# Fitting a minibinder to a MarR family regulator

How does a small protein grip a surface where oily side chains lie among charged ones? Covering leucine and valine releases water favorably, but burying arginine or glutamate without a partner carries a cost. This is the problem posed by a largely helical site on our target, a DNA-binding MarR family transcriptional regulator from Nocardioides.

Target sequence: MALVHTGDRLLALIDQALRHHRLSRAGREALAVLDGAGQPLSPTAIAERLIVTTASITSLLDTLERRGLVERRPDPTDRRRLLIVITQDGKAIVDQFLPEVVALQTAALATLTEPQRRQLVELLATVGATMTTLDADEVIRAVAPRGVPRRV

Starting binder, 68 residues with three helices: MNAFFRNSLERLAKKLKEMEKDLEKQGNTIGASIEGQIYRKVKRKIKTPIFSGREIVLYQLYYAALNQ

Structure prediction before any mutation:
Amino acid sequence: MALVHTGDRLLALIDQALRHHRLSRAGREALAVLDGAGQPLSPTAIAERLIVTTASITSLLDTLERRGLVERRPDPTDRRRLLIVITQDGKAIVDQFLPEVVALQTAALATLTEPQRRQLVELLATVGATMTTLDADEVIRAVAPRGVPRRV
Amino acid sequence: MNAFFRNSLERLAKKLKEMEKDLEKQGNTIGASIEGQIYRKVKRKIKTPIFSGREIVLYQLYYAALNQ
């Protein structure tokens, strides 16, 4: 519980601190994904990286386009489809908010010593690796003999 | 890729390699292997920068923790 709660508080801190950019969390992620890719992406490809629905991605991209942060361009391999390209203004916003996110994360960890910060990364990496190989269905089966499924 | 983010990933990779070596010296083979795996993922992402939003947040957090 404490791990999940602390993670949520960090994300909420970032959302509130960055609200002057007038972008949702998904909007910031979409711009960062587009900037990182270095090539046009389909709306589906963007949505897969944001784990959002296609309906959500259409509204998100409309908002970004209205602000001039992305453009829609014809797909040269399928003229019926559009690709999304980040604009110079979109890149400028990513250039502003990525350092701000790191600064907020740094401040959140500032009371930890350097060895404690190293240990934090080691512990998170270890737990993450365990979860990657974990068979959740097998774990649940062992606890609840009646086999109540869990959804995550 | 954004220049700030690329630089942060390169510095993160350097710190992860240092941590791997320190864990090897301590005899913590499992810990060293885990840090080595993350190091290789970060190096791969520098070459082919296709990230999810979650990966961006995670790697920025690791960078912030290790490069204060």
């Amino acid at each position: 519980m404490a791990l999940v709660h602390t993670g949520d508080r960090l994300l909420a801190l970032i959302d509130q601190a960055l609200r002057h950019h007038r972008l949702s969390r998904a909007g910031r992620e979409a711009l960062a994904v587009l900037d990182g890719a270095g090539q046009p992406l389909s709306p589906t490809a963007i949505a897969e990286r944001l784990i959002v629905t296609t309906a959500s991605i259409t509204s998100l991209l409309d908002t970004l386009e209205r602000r001039g942060l992305v453009e829609r361009r014809p797909d040269p391999t399928d003229r019926r489809r559009l690709l999304i390209v980040i604009t110079q203004d979109g890149k400028a916003i990513v250039d502003q908010f990525l350092p701000e996110v790191v600064a907020l994360q740094t401040a959140a960890l500032a009371t930890l010593t350097e060895p404690q910060r190293r240990q934090l990364v080691e512990l998170l990496a270890t737990v993450g690796a365990t979860m990657t190989t974990l068979d959740a269905d097998e774990v649940i089966r062992a606890v609840a003999p009646r086999g109540v499924p869990r959804r995550v | 890729m954004n220049a700030f983010f690329r630089n942060s990933l390169e510095r993160l990779a350097k710190k992860l390699k240092e941590m791997e070596k320190d864990l090897e010296k301590q005899g913590n083979t499992i810990g060293a292997s885990i840090e080595g795996q993350i190091y290789r993922k970060v190096k791969r992402k520098i070459k082919t920068p296709i990230f999810s939003g979650r990966e961006i947040v995670l790697y920025q957090l690791y960078y912030a923790a290790l490069n204060q």

Every complex here is modeled, and every binding outcome is predicted rather than measured. Each candidate makes one or two swaps in the running best, which is initially the starting binder, and is compared with it.

Candidate 1. Problem: Is the Y62L variant an improvement over the running best? Solution: No, it is predicted to be a large step backward. Binder Tyr62, in helix 3, rests against target Val121 and Leu124, and with leucine there the binder has no reliable placement. Leucine is still hydrophobic, so the ring's reach or shape may be what matters.

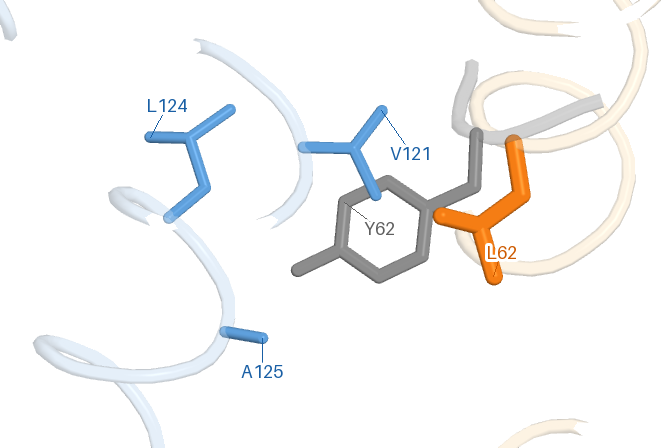
Y62L beside target Val121, Leu124 and Ala125, with the old side chain gray, the new one orange and target residues blue. In every panel, a dashed line is a polar contact in that particular model; the discussion ignores those that don't recur across predictions.

Candidate 2. Problem: Do S52W and L66W make the association less stable? Solution: Yes, predicted stability falls sharply. The binder's loop residue Ser52 lies against target Arg49, and its helix 3 residue Leu66 against target Arg118 and Val121. With both tryptophans, no convincing complex emerges. Crowding is plausible, though either swap could be responsible.

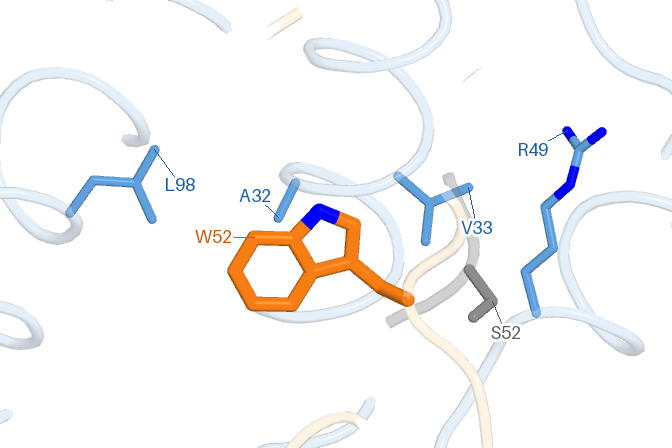
S52W with target Ala32, Val33, Arg49 and Leu98.

Candidate 3. Problem: Does P49V strengthen or weaken the complex? Solution: It weakens the modeled complex greatly. Binder Pro49, in the loop before helix 3, touches target Gly36, while the valine variant cannot be placed with confidence. Branched valine may suit this loop poorly, but the contact alone does not explain the loss.

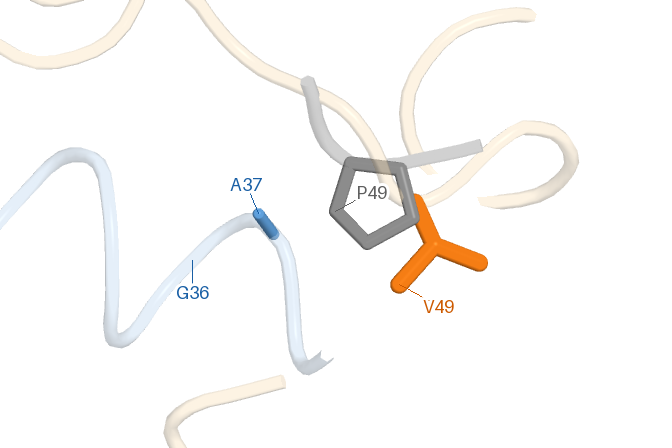
P49V near target Gly36 and Ala37.

Candidate 4. Problem: Does the variant with D22W and L66Y lose affinity? Solution: Yes, much of its predicted affinity is lost. Binder Asp22, in helix 1, forms a salt bridge with target Arg118, which binder Leu66 also touches. The swaps remove that charge pairing and add bulk around the arginine, and either change might explain why the binding geometry becomes uncertain.

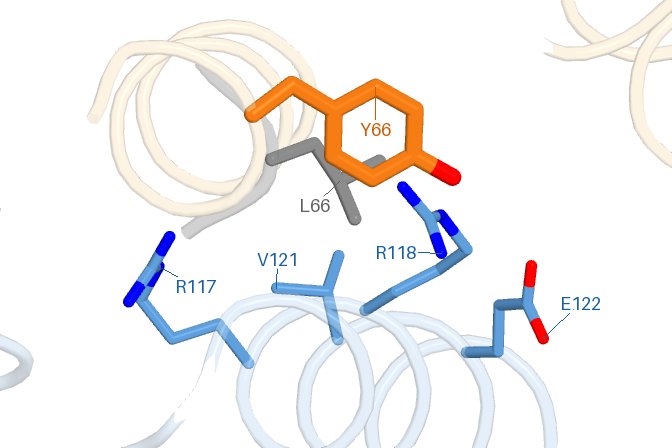
L66Y with target Arg117, Arg118, Val121 and Glu122.

Candidate 5. Problem: Should we worry that F4A and E35N might wreck binding? Solution: No, predicted binding stays about the same. In binder helix 1, alanine gives up the contacts Phe4 makes with target Leu98, Pro99 and Val102. In helix 2, Asn35 hydrogen-bonds to target Glu122, which Glu35 only grazes. Binder Arg54 gains a salt bridge to target Glu29 as binder Asp22 loses its own. Gains may offset losses, and neither swap is kept.

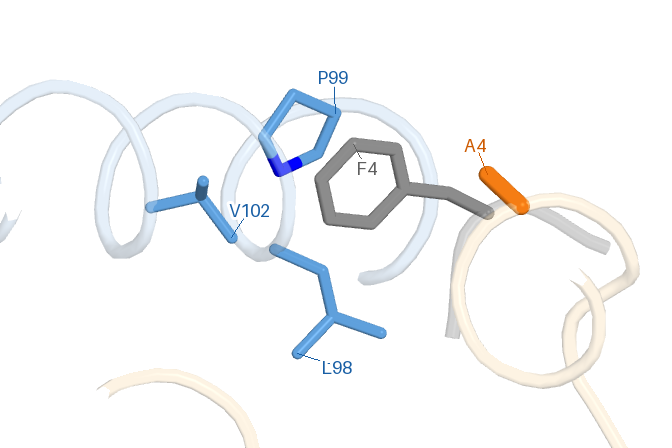
F4A opposite target Leu98, Pro99 and Val102.

Candidate 6. Problem: Do Y62V and L66N improve on the running best? Solution: No, the prediction is far worse. Binder Tyr62 and Leu66 both cover target Val121, and replacing them leaves no trustworthy pose. A short valine and a polar asparagine probably cover this oily patch poorly, though their effects cannot be separated.

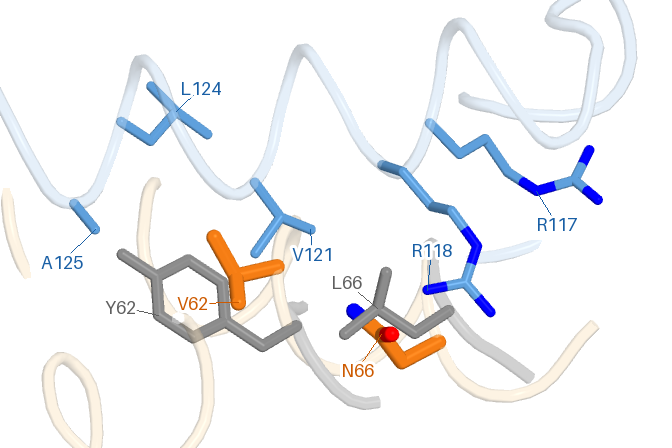
Y62V and L66N with target Arg117, Arg118, Val121, Leu124 and Ala125.

Candidate 7. Problem: Do N2S and V57K destabilize the association? Solution: Yes, it is computed to be much less stable. Near the binder's N-terminus, Asn2 hydrogen-bonds to target Asp35 and Asp95, while in helix 3 the Val57 backbone bonds to target Gln105. The variant's placement is unresolved. Serine may fall short of Asp95, or lysine may bury an unpaired charge.

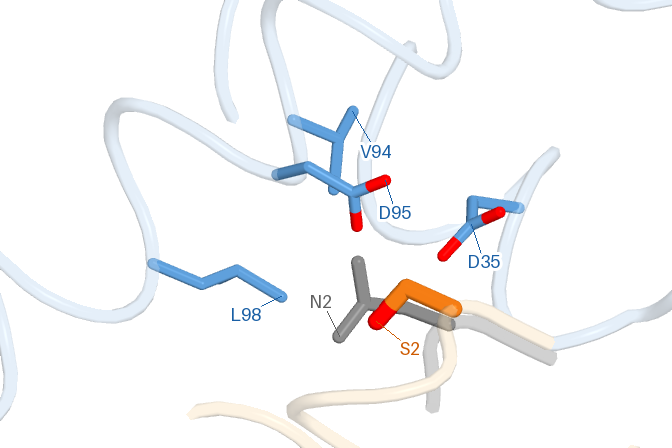
N2S among target Asp35, Val94, Asp95 and Leu98.

Candidate 8. Problem: Does F51D make the complex stronger or weaker? Solution: Far weaker, by prediction. Binder Phe51 sits in a loop and only brushes target Val33 and Arg49, yet aspartate leaves no dependable binding mode. Such light contacts do not explain the result; perhaps the ring supports the binder's own loop.

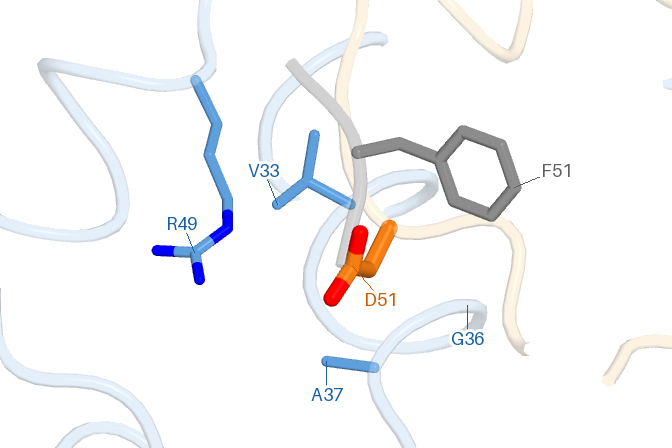
F51D near target Val33, Gly36, Ala37 and Arg49.

Candidate 9. Problem: Do M19K and Y63A cost affinity? Solution: Yes, the expected loss is large. Binder Met19, in helix 1, meets target Arg118, Val121 and Glu122, while binder Tyr63, in helix 3, covers target Val102. The variant finds no clear pose. Lysine brings positive charge near an arginine and alanine removes a ring, so either could hurt.

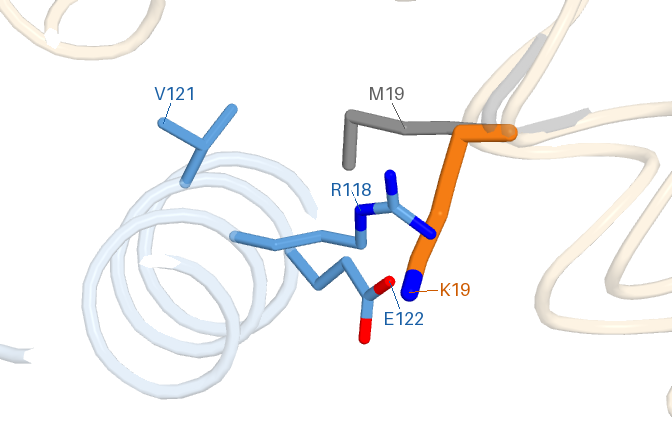
M19K, with the variant laid onto the earlier design's pose, beside target Arg118, Val121 and Glu122.

Candidate 10. Problem: Are I34L and V57T cause for concern? Solution: Yes, binding is predicted to worsen greatly. Binder Ile34, in helix 2, sits against target Ala125, Thr126 and Ala129. Leucine shifts its branching, while threonine adds a hydroxyl at binder position 57, near target Gln105. These modest changes leave the complex ill-defined, and the contacts do not reveal why.

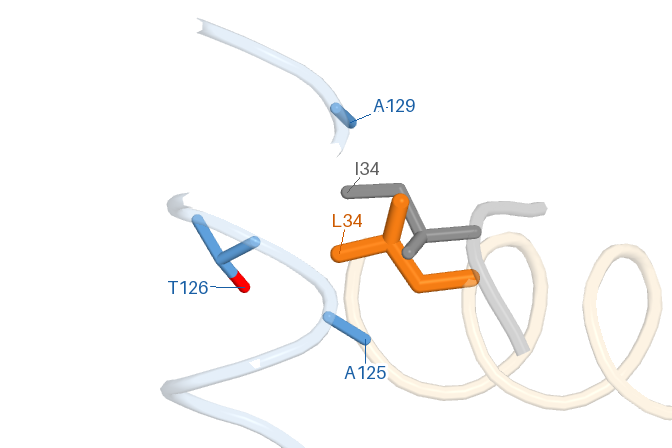
I34L facing target Ala125, Thr126 and Ala129.

Candidate 11. Problem: Is the variant with F51I and A64K an improvement? Solution: No, it is a major predicted setback. The binder loses its loop ring near target Val33, and in helix 3 a long, charged lysine replaces Ala64, which nestles against target Gln105 and Thr106. No credible arrangement results, possibly because lysine lacks room, although F51I may contribute.

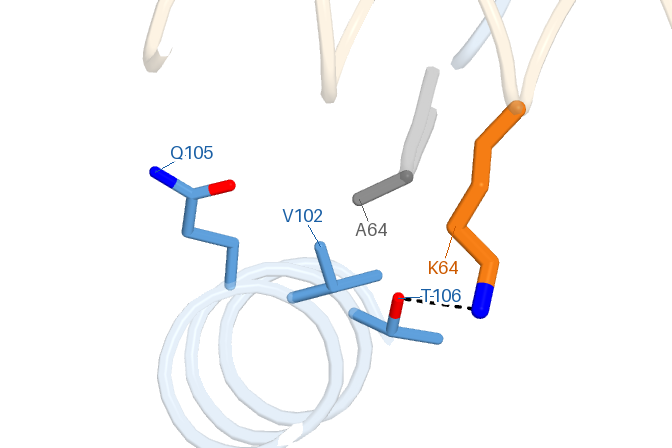
A64K with target Val102, Gln105 and Thr106.

Candidate 12. Problem: Do Y63E and A64K make the association less stable? Solution: Yes, far less stable in the model. Binder Tyr63 and Ala64 together cover target Val102, Gln105 and Thr106. Charging both leaves the binder without a settled position, plausibly because this uncharged surface cannot repay the cost of stripping water from them.

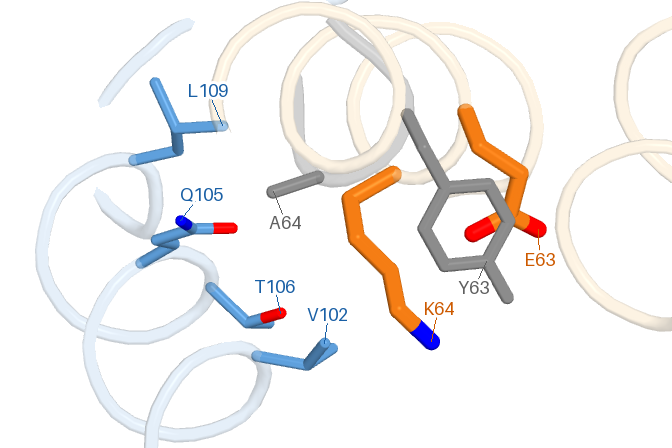
A64K and Y63E near target Val102, Gln105, Thr106 and Leu109.

Candidate 13. Problem: Do I34A and P49R strengthen or weaken the complex? Solution: They strengthen it, by prediction. Binder Ala34 keeps contact with target Ala125 and Thr126 but releases Ala129, while the binder's new Arg49 reaches target Ala37 as well as Gly36. Binder Arg54 gains a salt bridge to target Glu29, though it also nears the like-charged target Arg25. The pair may let the binder settle more comfortably, and both swaps enter the running best.

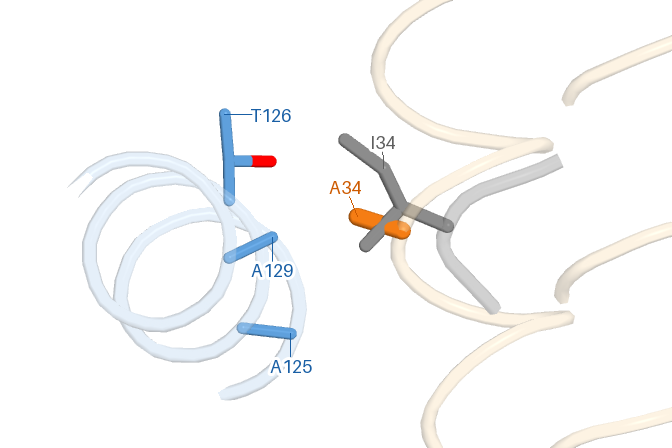
I34A facing target Ala125, Thr126 and Ala129.

Candidate 14. Problem: Does the R49K variant lose affinity? Solution: No, predicted affinity is preserved. Binder Lys49 still touches target Ala37 but drops arginine's contact with Gly36. Either long, positive side chain seems acceptable in this loop, and the running best keeps arginine.

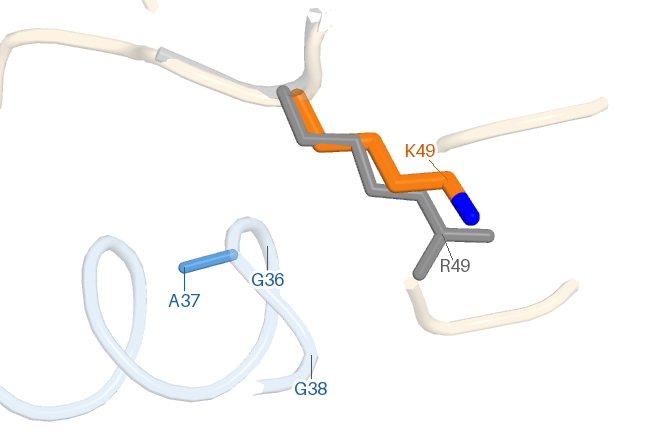
R49K beside target Gly36, Ala37 and Gly38.

Candidate 15. Problem: Should we fear that V57F will spoil binding? Solution: No, it is expected to enhance it. Binder Phe57 retains valine's backbone hydrogen bond to target Gln105 and extends to target Leu10, Leu11 and Ile14. Covering this hydrophobic patch, which valine does not reach, probably outweighs contacts lost elsewhere, including that of binder Leu61 with target Leu109. The swap is carried forward.

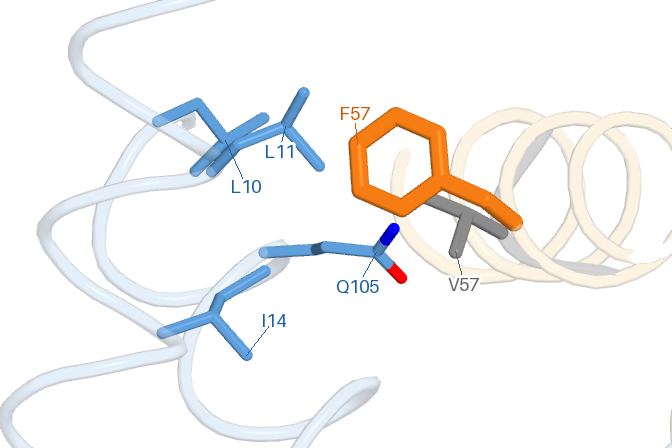
V57F with target Leu10, Leu11, Ile14 and Gln105.

Candidate 16. Problem: Do E35I and L61F improve on the running best? Solution: Yes, they are a predicted improvement. Binder Ile35 lies against target Val121 and Glu122, where Glu35 offered faint contact and a like charge. In helix 3, binder Phe61 keeps leucine's hold on target Gln105 and adds Leu10, Leu109 and Leu120, although binder Tyr62 parts from target Leu124. Better hydrophobic burial is a likely reason, with neither swap isolated. Both are kept.

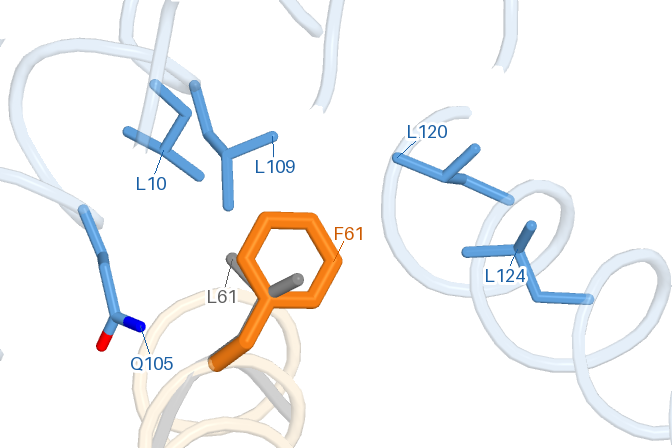
L61F among target Leu10, Gln105, Leu109, Leu120 and Leu124.

Candidate 17. Problem: Does M19I destabilize the association? Solution: No, computed stability is about the same. Binder Met19 now contacts only target Arg118, and isoleucine adds Glu122. An oily side chain presumably gains little from touching a charged one, and methionine stays.

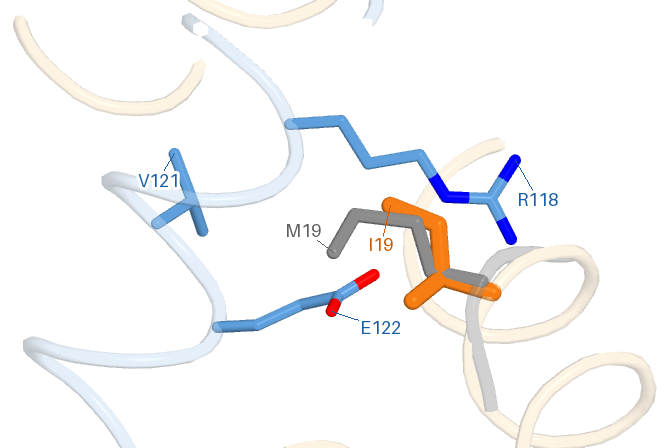
M19I beside target Arg118, Val121 and Glu122.

Candidate 18. Problem: Do F51W and A64L tighten or loosen the complex? Solution: They are predicted to loosen it greatly. Binder Trp51 reaches target Gly36, and binder Leu64 trades target Thr106 for Val102. Meanwhile binder Asn2 loses its hydrogen bonds to target Asp35 and Asp95, and binder Phe4 leaves target Leu98. The extra bulk may pry the N-terminus away, and both swaps are dropped.

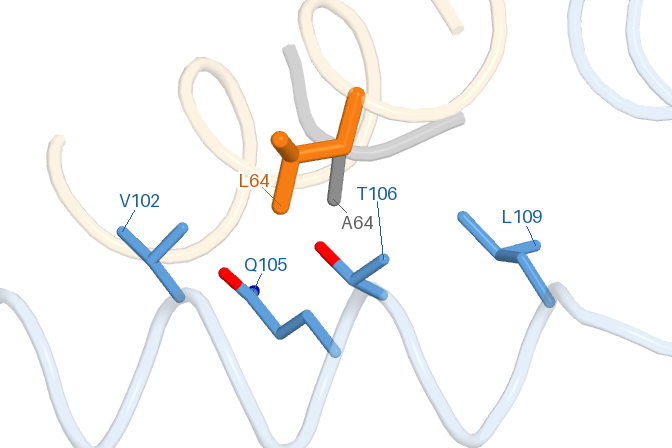
A64L with target Val102, Gln105, Thr106 and Leu109.

Candidate 19. Problem: Does the variant with A34M and A65W lose affinity? Solution: Yes, predicted affinity drops steeply. In helix 3, binder Trp65 keeps alanine's backbone bond to target Arg117 and adds Leu109, Leu120, Val121 and Leu124. However, binder Met34 only skims the target surface that Ala34 rested on, binder Phe57 loses its bond to target Gln105, and binder Phe61 leaves target Leu120. The new contacts may displace better ones, though either swap could be at fault.

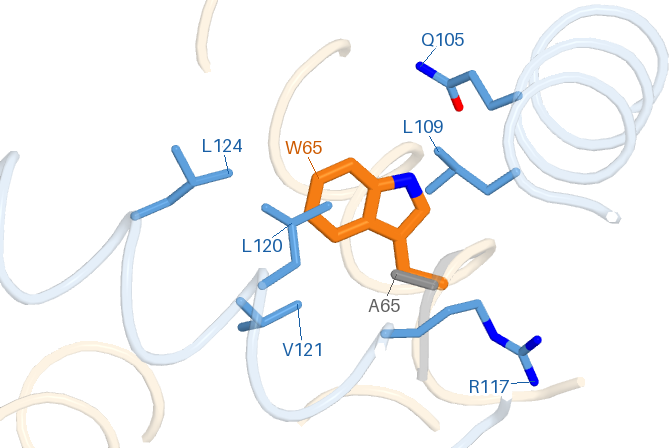
A65W among target Gln105, Leu109, Arg117, Leu120, Val121 and Leu124.

The overall best is candidate 16, which carries I34A, E35I, P49R, V57F and L61F. It is predicted to bind far better than the start, through a confidently modeled interface.

Its sequence: MNAFFRNSLERLAKKLKEMEKDLEKQGNTIGASAIGQIYRKVKRKIKTRIFSGREIFLYQFYYAALNQ

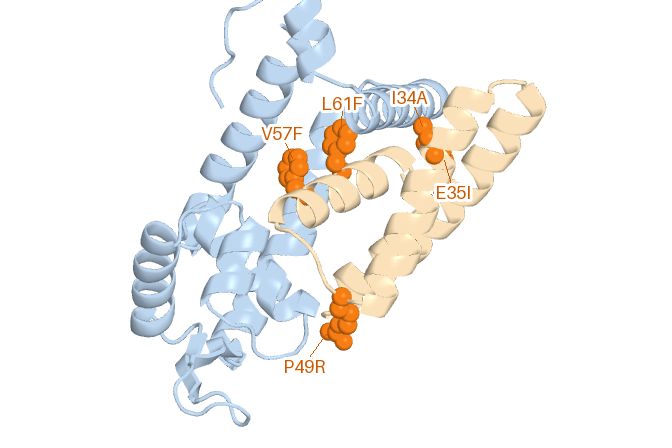
The whole final complex, with the target pale blue, the binder pale orange and side chains that differ from the start as orange spheres.

What does this target want from a binder? The predictions favor an interface carried by helix 3, with aromatic rings reaching the target's leucine-rich surface. Binder Phe57, against target Leu10, Leu11 and Ile14, is the clearest case because it is tested alone. Binder Phe61 extends that patch, and Tyr62 fares much better than leucine. In helix 2, the favored binder has a small Ala34 and a hydrophobic Ile35, though each arrives with a partner swap. The following loop accepts arginine or lysine at position 49 and prefers phenylalanine to aspartate at 51.

The predictions also favor preserving the hydrogen bonds from binder Asn2 to the target's aspartates and from the helix 3 backbone to target Gln105. On the less certain evidence of paired swaps, they argue against charge at binder positions 57, 63 and 64, bulk in place of Ala64 or Ala65, and aromatic or polar replacements for Leu66. A larger side chain appears to help where it reaches uncovered hydrophobic surface while leaving those hydrogen bonds intact.